# Editing a nanobody against a DUF2283 domain-containing protein

A lone tryptophan sits on a strand of the target, a DUF2283 domain-containing protein, amid aromatic, aliphatic and charged side chains. The binder is a 124-residue nanobody.

Target sequence: MEKDVTIWFDEEGDYLEVIFEHKKGYFKETENDAIMEKVDEQGNIIGFSVLKVSALKGKQPLSVTLKRQSA

Starting nanobody: QVQLVESGGGLVQPGGSLRLSCVASGFSKFSRYRAKYGWFRQAPGKEREGLSLISYATGRITSYSDSVKGRFTISRDNAKNTVYLQMNSLKPEDTAVYYCVALLRLFLEDYEYWGQGTQVTVSS

This is the structural model for those sequences.
């Protein structure tokens, strides 16, 4: 069984999405209201998304830090 | 709860103009930014017809339905969480219930939200 990481950029919506696992989960807001996590029933992060990607243009690389919470 | 509330419908003569408004509420900040808003209509005895969509984030507008292209213009005011449909050169064929719609794609899944609709009648 192949494990793919899907990275999808919606230029029209200025929206980036990274999916680690293609399974059911729940949307979880973060402290950054431009970032949303998708988590499974165990709380493992299975994806994340970023709004306002174009506002990150400039000299800095795009960087997103996901904080894991141990069970 | 997500709610979409249309207003501005009514009776208008052929050749007239009308502006519909739709106020969106109940979206999280994330979902609101991600959403595309727009208008559908359904005339009696006909299938629903998609008219146009506008992205909250970028303001990019999809192609208009051929039946309204050149006569209808979609726009938005993000500060008021409101989307508009300016309808010019109205014809009797434009008589329908007009629905505000919000479309949201998150993690490759699609979500749709619909208003209750507002009646537009074009008749002399």
């Amino acid at each position: 069984m192949e494990k793919d990481v899907t990275i999808w950029f919606d230029e029209e919506g200025d929206y980036l999405e990274v999916i680690f696992e293609h399974k059911k989960g729940y949307f979880k807001e973060t402290e950054n209201d431009a970032i949303m996590e998708k988590v499974d029933e165990q709380g493992n992060i299975i994806g994340f998304s970023v709004l306002k990607v174009s506002a990150l243009k400039g000299k800095q690389p795009l960087s997103v830090t996901l904080k894991r919470q141990s069970a | 709860q997500v709610q979409l509330v249309e207003s501005g419908g009514g009776l208008v003569q052929p050749g007239g103009s009308l502006r519909l408004s739709c106020v969106a509420s109940g979206f999280s900040k994330f979902s609101r930014y991600r959403a595309k808003y727009g208008w559908f209509r359904q005339a009696p005895g006909k299938e629903r017809e998609g008219l146009s969509l506008i992205s909250y984030a970028t303001g990019r507008i999809t192609s208009y339905s051929d039946s309204v292209k050149g006569r209808f213009t979609i726009s938005r005011d993000n500060a008021k969480n409101t989307v508009y449909l300016q309808m010019n050169s109205l014809k009797p064929e434009d008589t329908a219930v007009y629905y505000c719609v919000a479309l949201l794609r998150l993690f490759l899944e699609d979500y749709e939200y619909w208003g209750q609709g507002t009646q537009v009648t074009v008749s002399s």

Nothing here was measured; all structures and outcomes are computed predictions. Each candidate is made from the parent sequence, the best design so far, and compared with it. Edits are always in the binder, whose binding loops are CDR1, CDR2 and CDR3. Numbering is sequential, not by an antibody scheme.

## 1. p.Tyr33Phe/p.Lys36Arg

The binder bearing these edits is predicted to engage the target about as tightly as the parent sequence, which stays. Both CDR1 changes are conservative, and neither design has a reliable placement from which to read contacts.

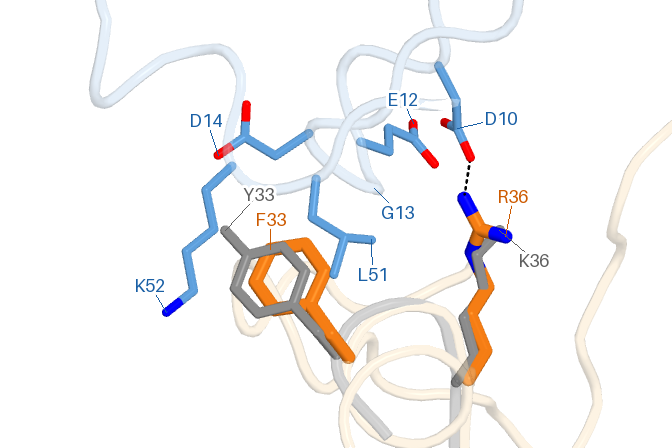
Edits p.Tyr33Phe/p.Lys36Arg near target Glu12, Asp14 and Leu51, with old side chains gray, new ones orange and target residues blue. Only one of the repeated predictions is pictured each time, with dashes for its possible hydrogen bonds; the text follows the consensus of the predictions, so the two can differ.

## 2. p.Leu106Gln/p.Phe107Lys

This binder is a weaker predicted hit than the parent sequence and is dropped. Making two hydrophobic CDR3 residues polar may remove useful packing surface, though no dependable contacts confirm this.

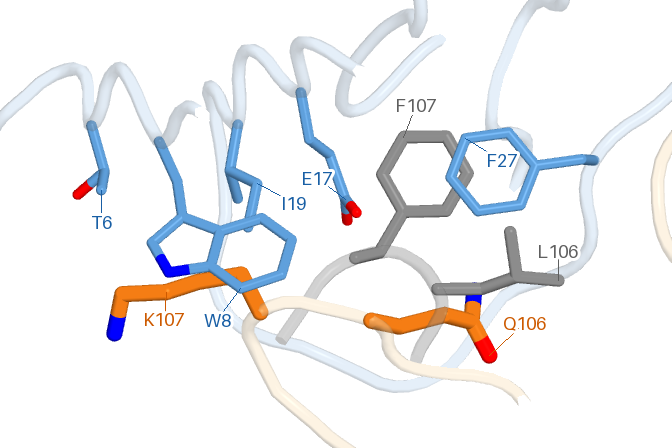
Edits p.Leu106Gln/p.Phe107Lys near target Trp8, Ile19 and Phe27, with the old binder overlaid on the new pose.

## 3. p.Phe30Tyr/p.Tyr33Lys/p.Arg60Tyr/p.Leu106Arg

When these edits are applied, predicted binding should stay about the same. Despite changes in all three loops, the binder's placement remains uncertain, and the parent sequence stands.

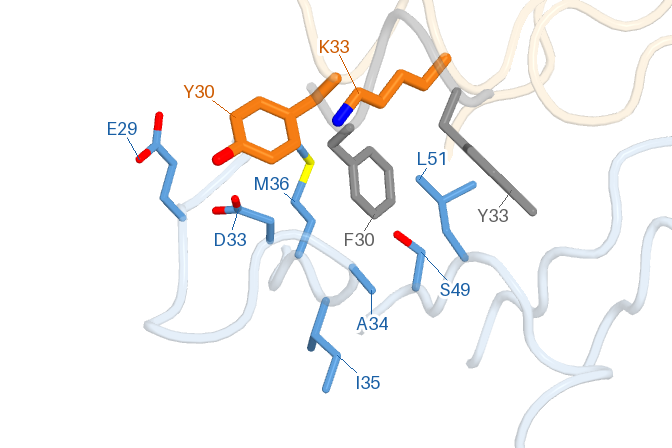
Edits p.Phe30Tyr/p.Tyr33Lys near target Glu29, Asp33 and Met36.

## 4. p.Phe30Asn/p.Arg60Gln

This variant is modelled to bind about as well as the parent sequence and is not kept. Amides replace a ring and a positive charge without settling where the binder sits.

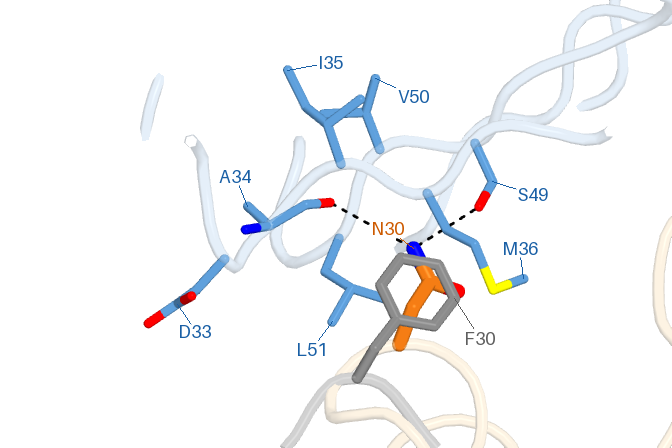
Edit p.Phe30Asn near target Met36, Ser49 and Leu51.

## 5. p.Arg34Ile/p.Thr58Gln/p.Phe107Tyr

The binder bearing these edits is expected to engage the target less tightly than the parent sequence, so it is discarded. Neither docks convincingly, leaving the decline unexplained.

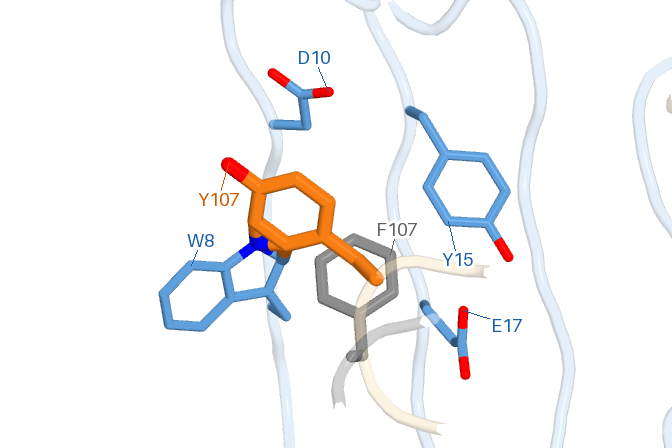
Edit p.Phe107Tyr near target Trp8, Tyr15 and Glu17, with the old binder overlaid on the new pose.

## 6. p.Phe30Ile/p.Leu106Val

This binder is a stronger predicted hit and becomes the parent sequence. A defined interface emerges: binder Ile30 rests against target Phe27 and Met36, while binder Val106 meets the same Phe27 ring. The smaller, branched side chains may let both loops settle around this hydrophobic patch, but neither edit can be credited alone.

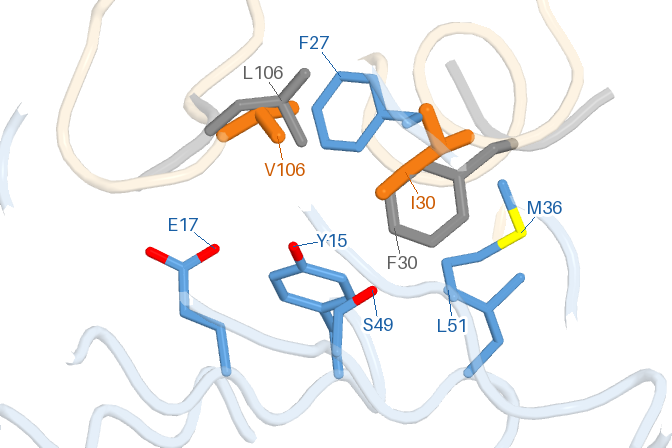
Edits p.Phe30Ile/p.Leu106Val near target Phe27 and Met36, with the old binder overlaid on the new pose.

## 7. p.Arg34Lys/p.Phe107Tyr

With these edits, predicted binding should weaken sharply, so the parent sequence stays. There, binder Arg34 forms a salt bridge with target Asp10 and leans on Tyr15, while binder Phe107 lies against target residues including Ile19 and Phe27. The variant has no clear placement. Lysine keeps the charge but lacks arginine's flat end, and tyrosine's hydroxyl may be costly to bury; either could be responsible.

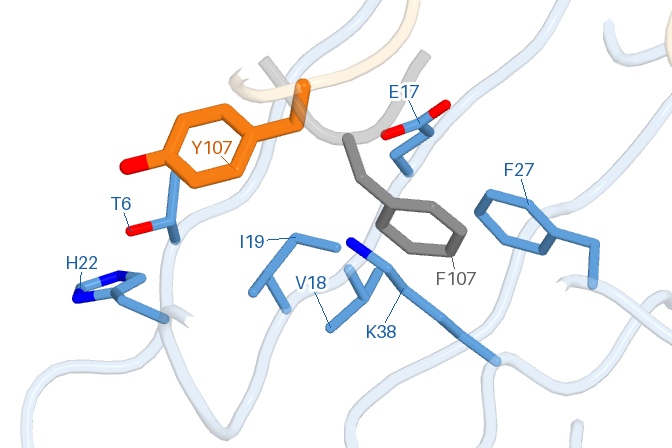
Edit p.Phe107Tyr near target Glu17, Ile19 and Phe27.

## 8. p.Ile30Phe/p.Tyr33Phe/p.Ala57Arg/p.Thr58Ser

This variant is predicted to bind worse and is set aside. Its docking becomes uncertain. A ring at binder position 30 may crowd target Phe27 and Met36, and arginine may not fit where binder Ala57 touched target Gly13. The binder also gives up Tyr33's hydrogen-bonding hydroxyl and Thr58's methyl group, so the cause is unresolved.

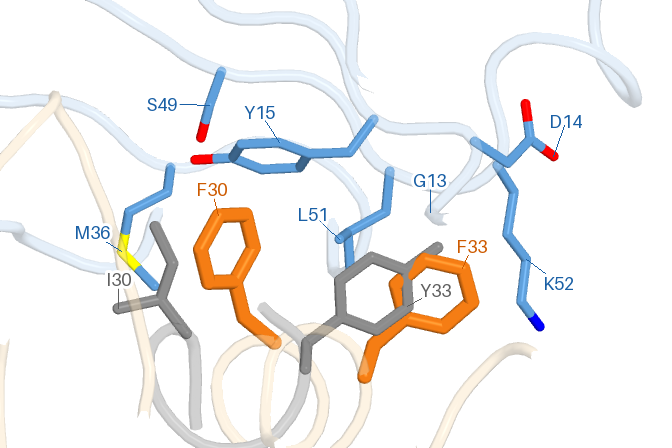
Edits p.Ile30Phe/p.Tyr33Phe near target Tyr15, Met36 and Leu51.

## 9. p.Tyr33Leu/p.Arg34Met

The binder bearing these edits is computed to engage the target far less tightly than the parent sequence, which is retained. Leucine cannot reproduce binder Tyr33's hydrogen bonds to the backbone of target Gly13, Asp14 and Lys52, and methionine has no charge to offer target Asp10. Those losses, or the missing ring, may explain why a defined pose disappears.

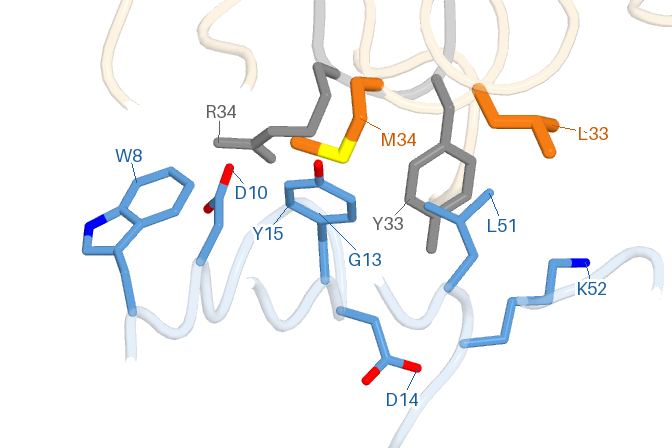
Edits p.Tyr33Leu/p.Arg34Met near target Asp10, Asp14 and Tyr15.

## 10. p.Tyr33Phe/p.Val106Leu/p.Leu108Ile

This binder is a much stronger predicted hit and becomes the parent sequence. Binder Phe33 loses tyrosine's hydrogen bonds yet still nestles against target Asp14, Tyr15, Leu51 and Lys52, suggesting that the ring matters more than the hydroxyl. Binder Leu106 reaches target Tyr15 as well as Phe27, and binder residue 108 trades target Ile19 for Lys23 while keeping His22.

The binder's unedited Phe107 gains contact with target Thr6 and Trp8, while CDR2 sheds some packing. The benefit may come from CDR3 reseating as a whole.

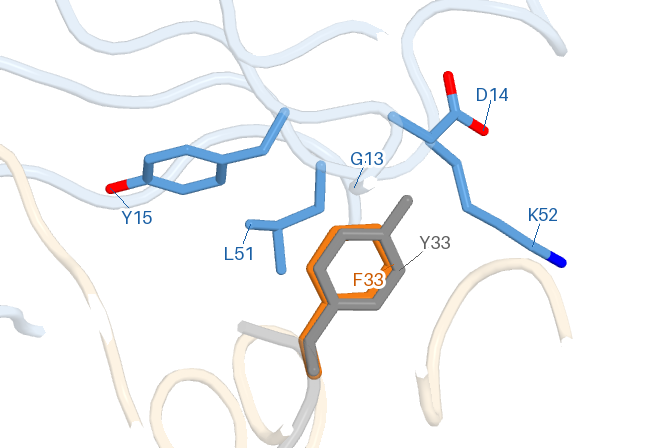
Edit p.Tyr33Phe near target Asp14, Tyr15, Leu51 and Lys52.

## 11. p.Ile30Ser/p.Ile108Leu

When these edits are applied, the modelled hold on the target should weaken greatly, and neither is kept. Binder Ile30 spanned target Tyr15, Phe27 and Met36, whereas serine reaches only Met36. Binder residue 108 returns to target Ile19, and the pose shifts. New hydrogen bonds elsewhere apparently cannot repay the lost hydrophobic contact.

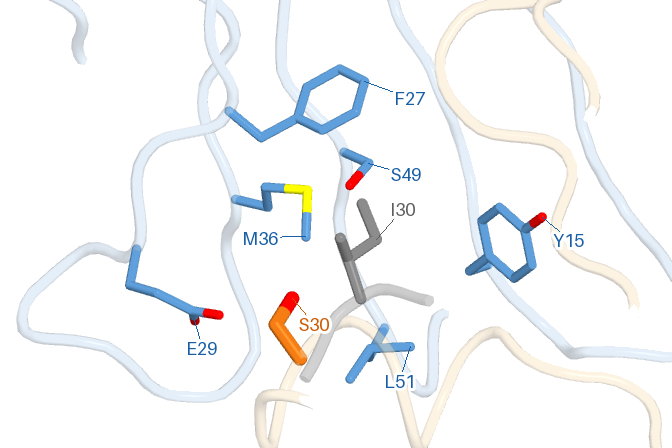
Edit p.Ile30Ser near target Tyr15, Phe27 and Met36.

## 12. p.Ser28Thr/p.Ser31Leu/p.Leu106Phe/p.Glu112Asp

This variant is predicted to bind better and becomes the parent sequence. Binder Phe106 keeps leucine's contacts with target Tyr15 and Phe27 and adds Glu17. Binder Ile30 now reaches target Leu51, and binder Glu109 no longer sits close to the like-charged target Glu17.

A ring plausibly suits the aromatic neighbors of position 106. The other edited residues make no lasting target contact, but they could contribute by shaping the loops.

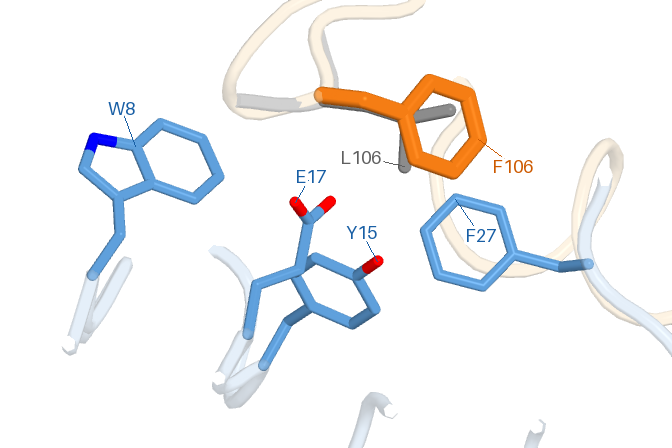
Edit p.Leu106Phe near target Tyr15, Glu17 and Phe27.

## 13. p.Ile30Leu/p.Phe33Leu/p.Lys36Pro/p.Phe107Tyr

The binder bearing these edits is expected to engage the target far less tightly, so the parent sequence stands. No trustworthy pose remains. Proline removes binder Lys36's salt bridge to target Glu12 and may distort the backbone, while the other edits reshape side chains that all met hydrophobic target residues. Their effects cannot be separated.

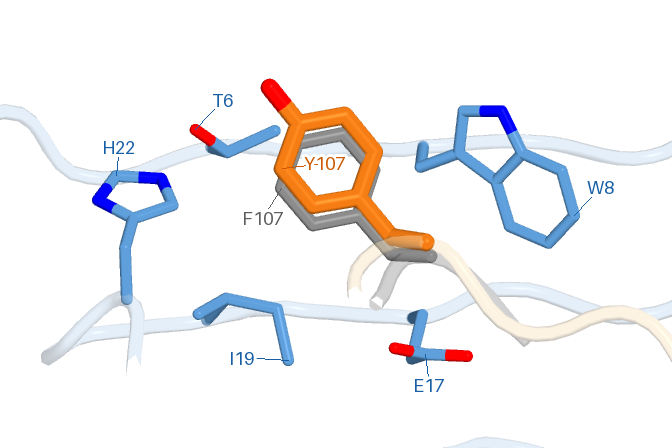
Edit p.Phe107Tyr near target Thr6, Trp8 and Ile19.

## 14. p.Ile30His/p.Phe106Leu

This binder is a far weaker predicted hit than the parent sequence and is dropped. Binder His30 keeps isoleucine's neighbors and adds hydrogen bonds to target Tyr15 and Ser49. However, binder residue 106 loses target Glu17, binder Phe33 loses target Tyr15, and binder Thr58 releases target Glu12 and Gly13. Burying a polar ring may cost more than its hydrogen bonds return.

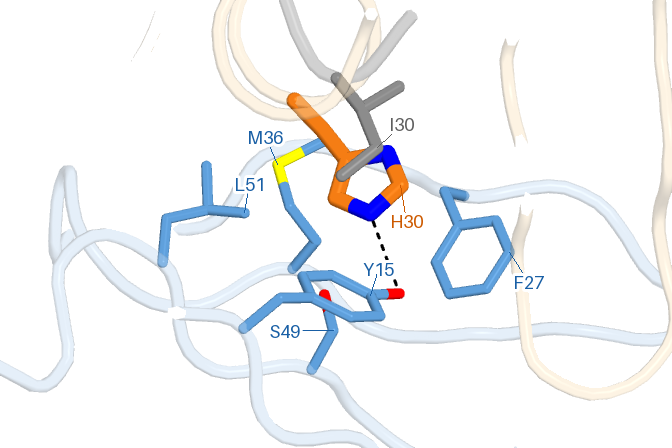
Edit p.Ile30His near target Tyr15, Phe27 and Ser49.

## 15. p.Ile30Trp/p.Phe107Trp

With these edits, predicted binding should weaken, leaving the parent sequence in place. Binder Trp30 exchanges target Tyr15 and Phe27 for the acidic Glu29 and Asp33, perhaps because it is too large for isoleucine's niche. Binder Trp107 retains most of phenylalanine's contacts but loses target His22.

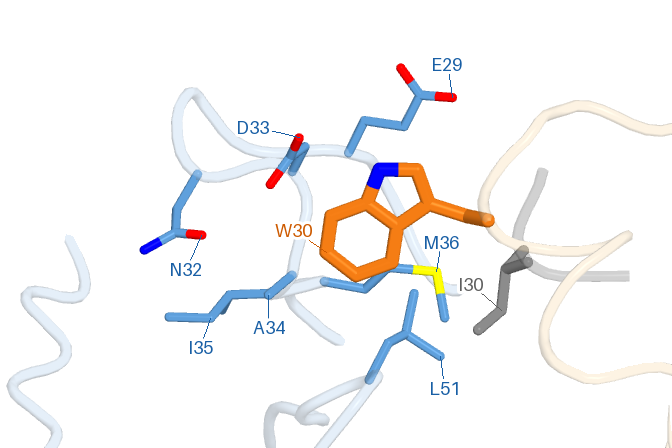
Edit p.Ile30Trp near target Glu29, Asp33 and Met36.

## 16. p.Ile30Leu/p.Phe33Ile/p.Thr58Asp/p.Arg60Pro

This variant is modelled to bind worse and is discarded. Binder Leu30 leaves target Tyr15 and Phe27 for Glu29, Asp33 and Ala34, while binder Ile33 holds only target Leu51 and Lys52. Both edited CDR2 residues lose touch with target Glu12. Adding a negative charge and removing a positive one probably suits this acidic stretch poorly.

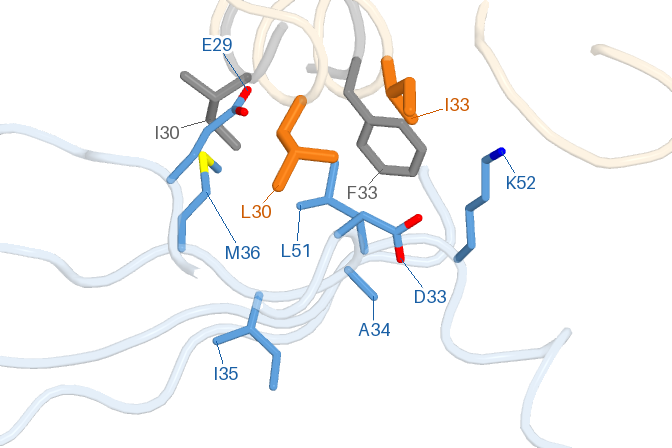
Edits p.Ile30Leu/p.Phe33Ile near target Met36, Leu51 and Lys52.

## 17. p.Lys29Arg/p.Phe33Trp/p.Thr58Arg

The binder bearing these edits is predicted to engage the target about as tightly as the parent sequence, which stays. Binder Arg29 preserves the salt bridges to target Glu29 and Asp33. Binder Trp33 keeps the ring contacts and hydrogen-bonds to the backbone of target Gly13 and Asp14, while binder Arg58 adds salt bridges to target Glu11 and Asp14.

The extra contacts bring no clear gain, possibly because polar groups must shed water to make them and binder Glu109 again approaches target Glu17.

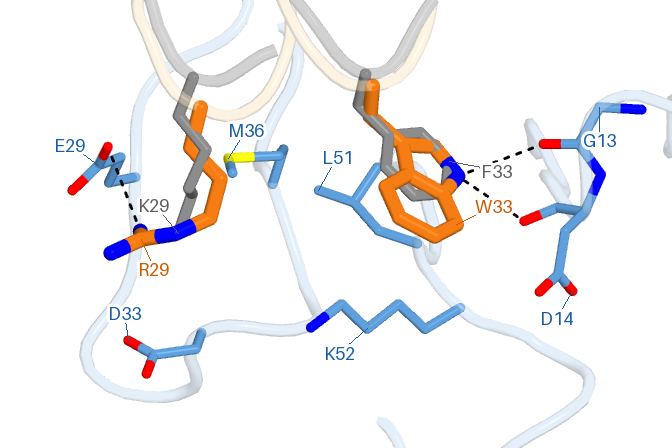
Edits p.Lys29Arg/p.Phe33Trp near target Asp14, Glu29 and Asp33.

## 18. p.Lys36Tyr/p.Phe106Arg/p.Phe107Asn

This binder is a far weaker predicted hit than the parent sequence and is not kept. It cannot be placed reliably. The edits remove the charge paired with target Glu12 and the rings covering target Trp8, Tyr15, Ile19 and Phe27, probably dismantling much of the hydrophobic interface.

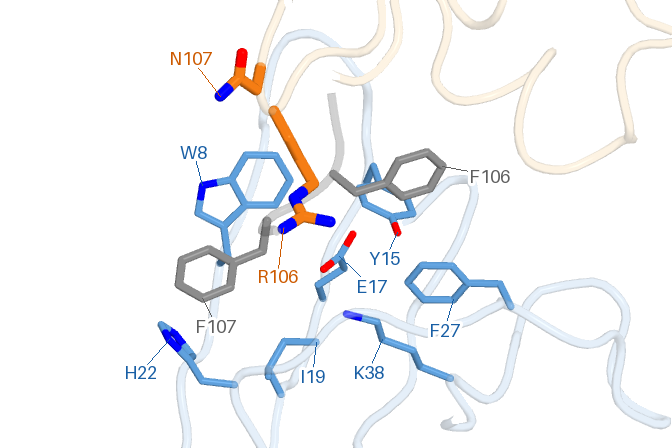
Edits p.Phe106Arg/p.Phe107Asn near target Trp8, Tyr15 and Phe27, with the variant overlaid on the earlier design's pose.

## What this target wants from a binder

Candidate 12 is the best overall, with a confidently modelled interface and far better predicted binding than the start. Its net edits are p.Ser28Thr/p.Phe30Ile/p.Ser31Leu/p.Tyr33Phe/p.Leu106Phe/p.Leu108Ile/p.Glu112Asp.

Final sequence: QVQLVESGGGLVQPGGSLRLSCVASGFTKILRFRAKYGWFRQAPGKEREGLSLISYATGRITSYSDSVKGRFTISRDNAKNTVYLQMNSLKPEDTAVYYCVALLRFFIEDYDYWGQGTQVTVSS

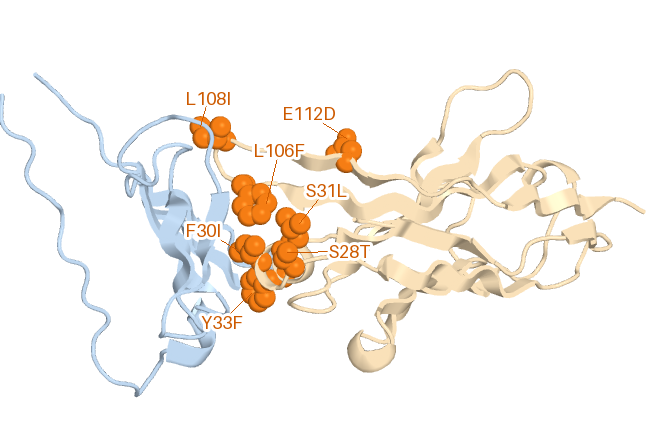
The final complex, with the target pale blue, the binder pale orange and side chains that differ from the start as orange spheres.

The predictions favor hydrophobic coverage of the target's strands by CDR1 and CDR3. Binder position 30 does best as isoleucine, among target Tyr15, Phe27, Met36 and Leu51. Position 33 suits an aromatic ring against target Tyr15 and Leu51, with hydrogen bonding optional. Phenylalanine is favored at 106, beside target Tyr15 and Phe27, and at 107, beside target Trp8 and Ile19.

Around this center, the favored design pairs charges: binder Lys29 with target Glu29 and Asp33, binder Arg34 with target Asp10, binder Lys36 with target Glu12, and binder Glu109 with target Lys38.

Because edits always came in groups, preferences at single positions remain inferences. With that caution, the predictions argue against polar or bulky residues at binder position 30, aliphatic ones at 33, polar ones at 106, and replacing the binder's Arg34 or Phe107, even conservatively.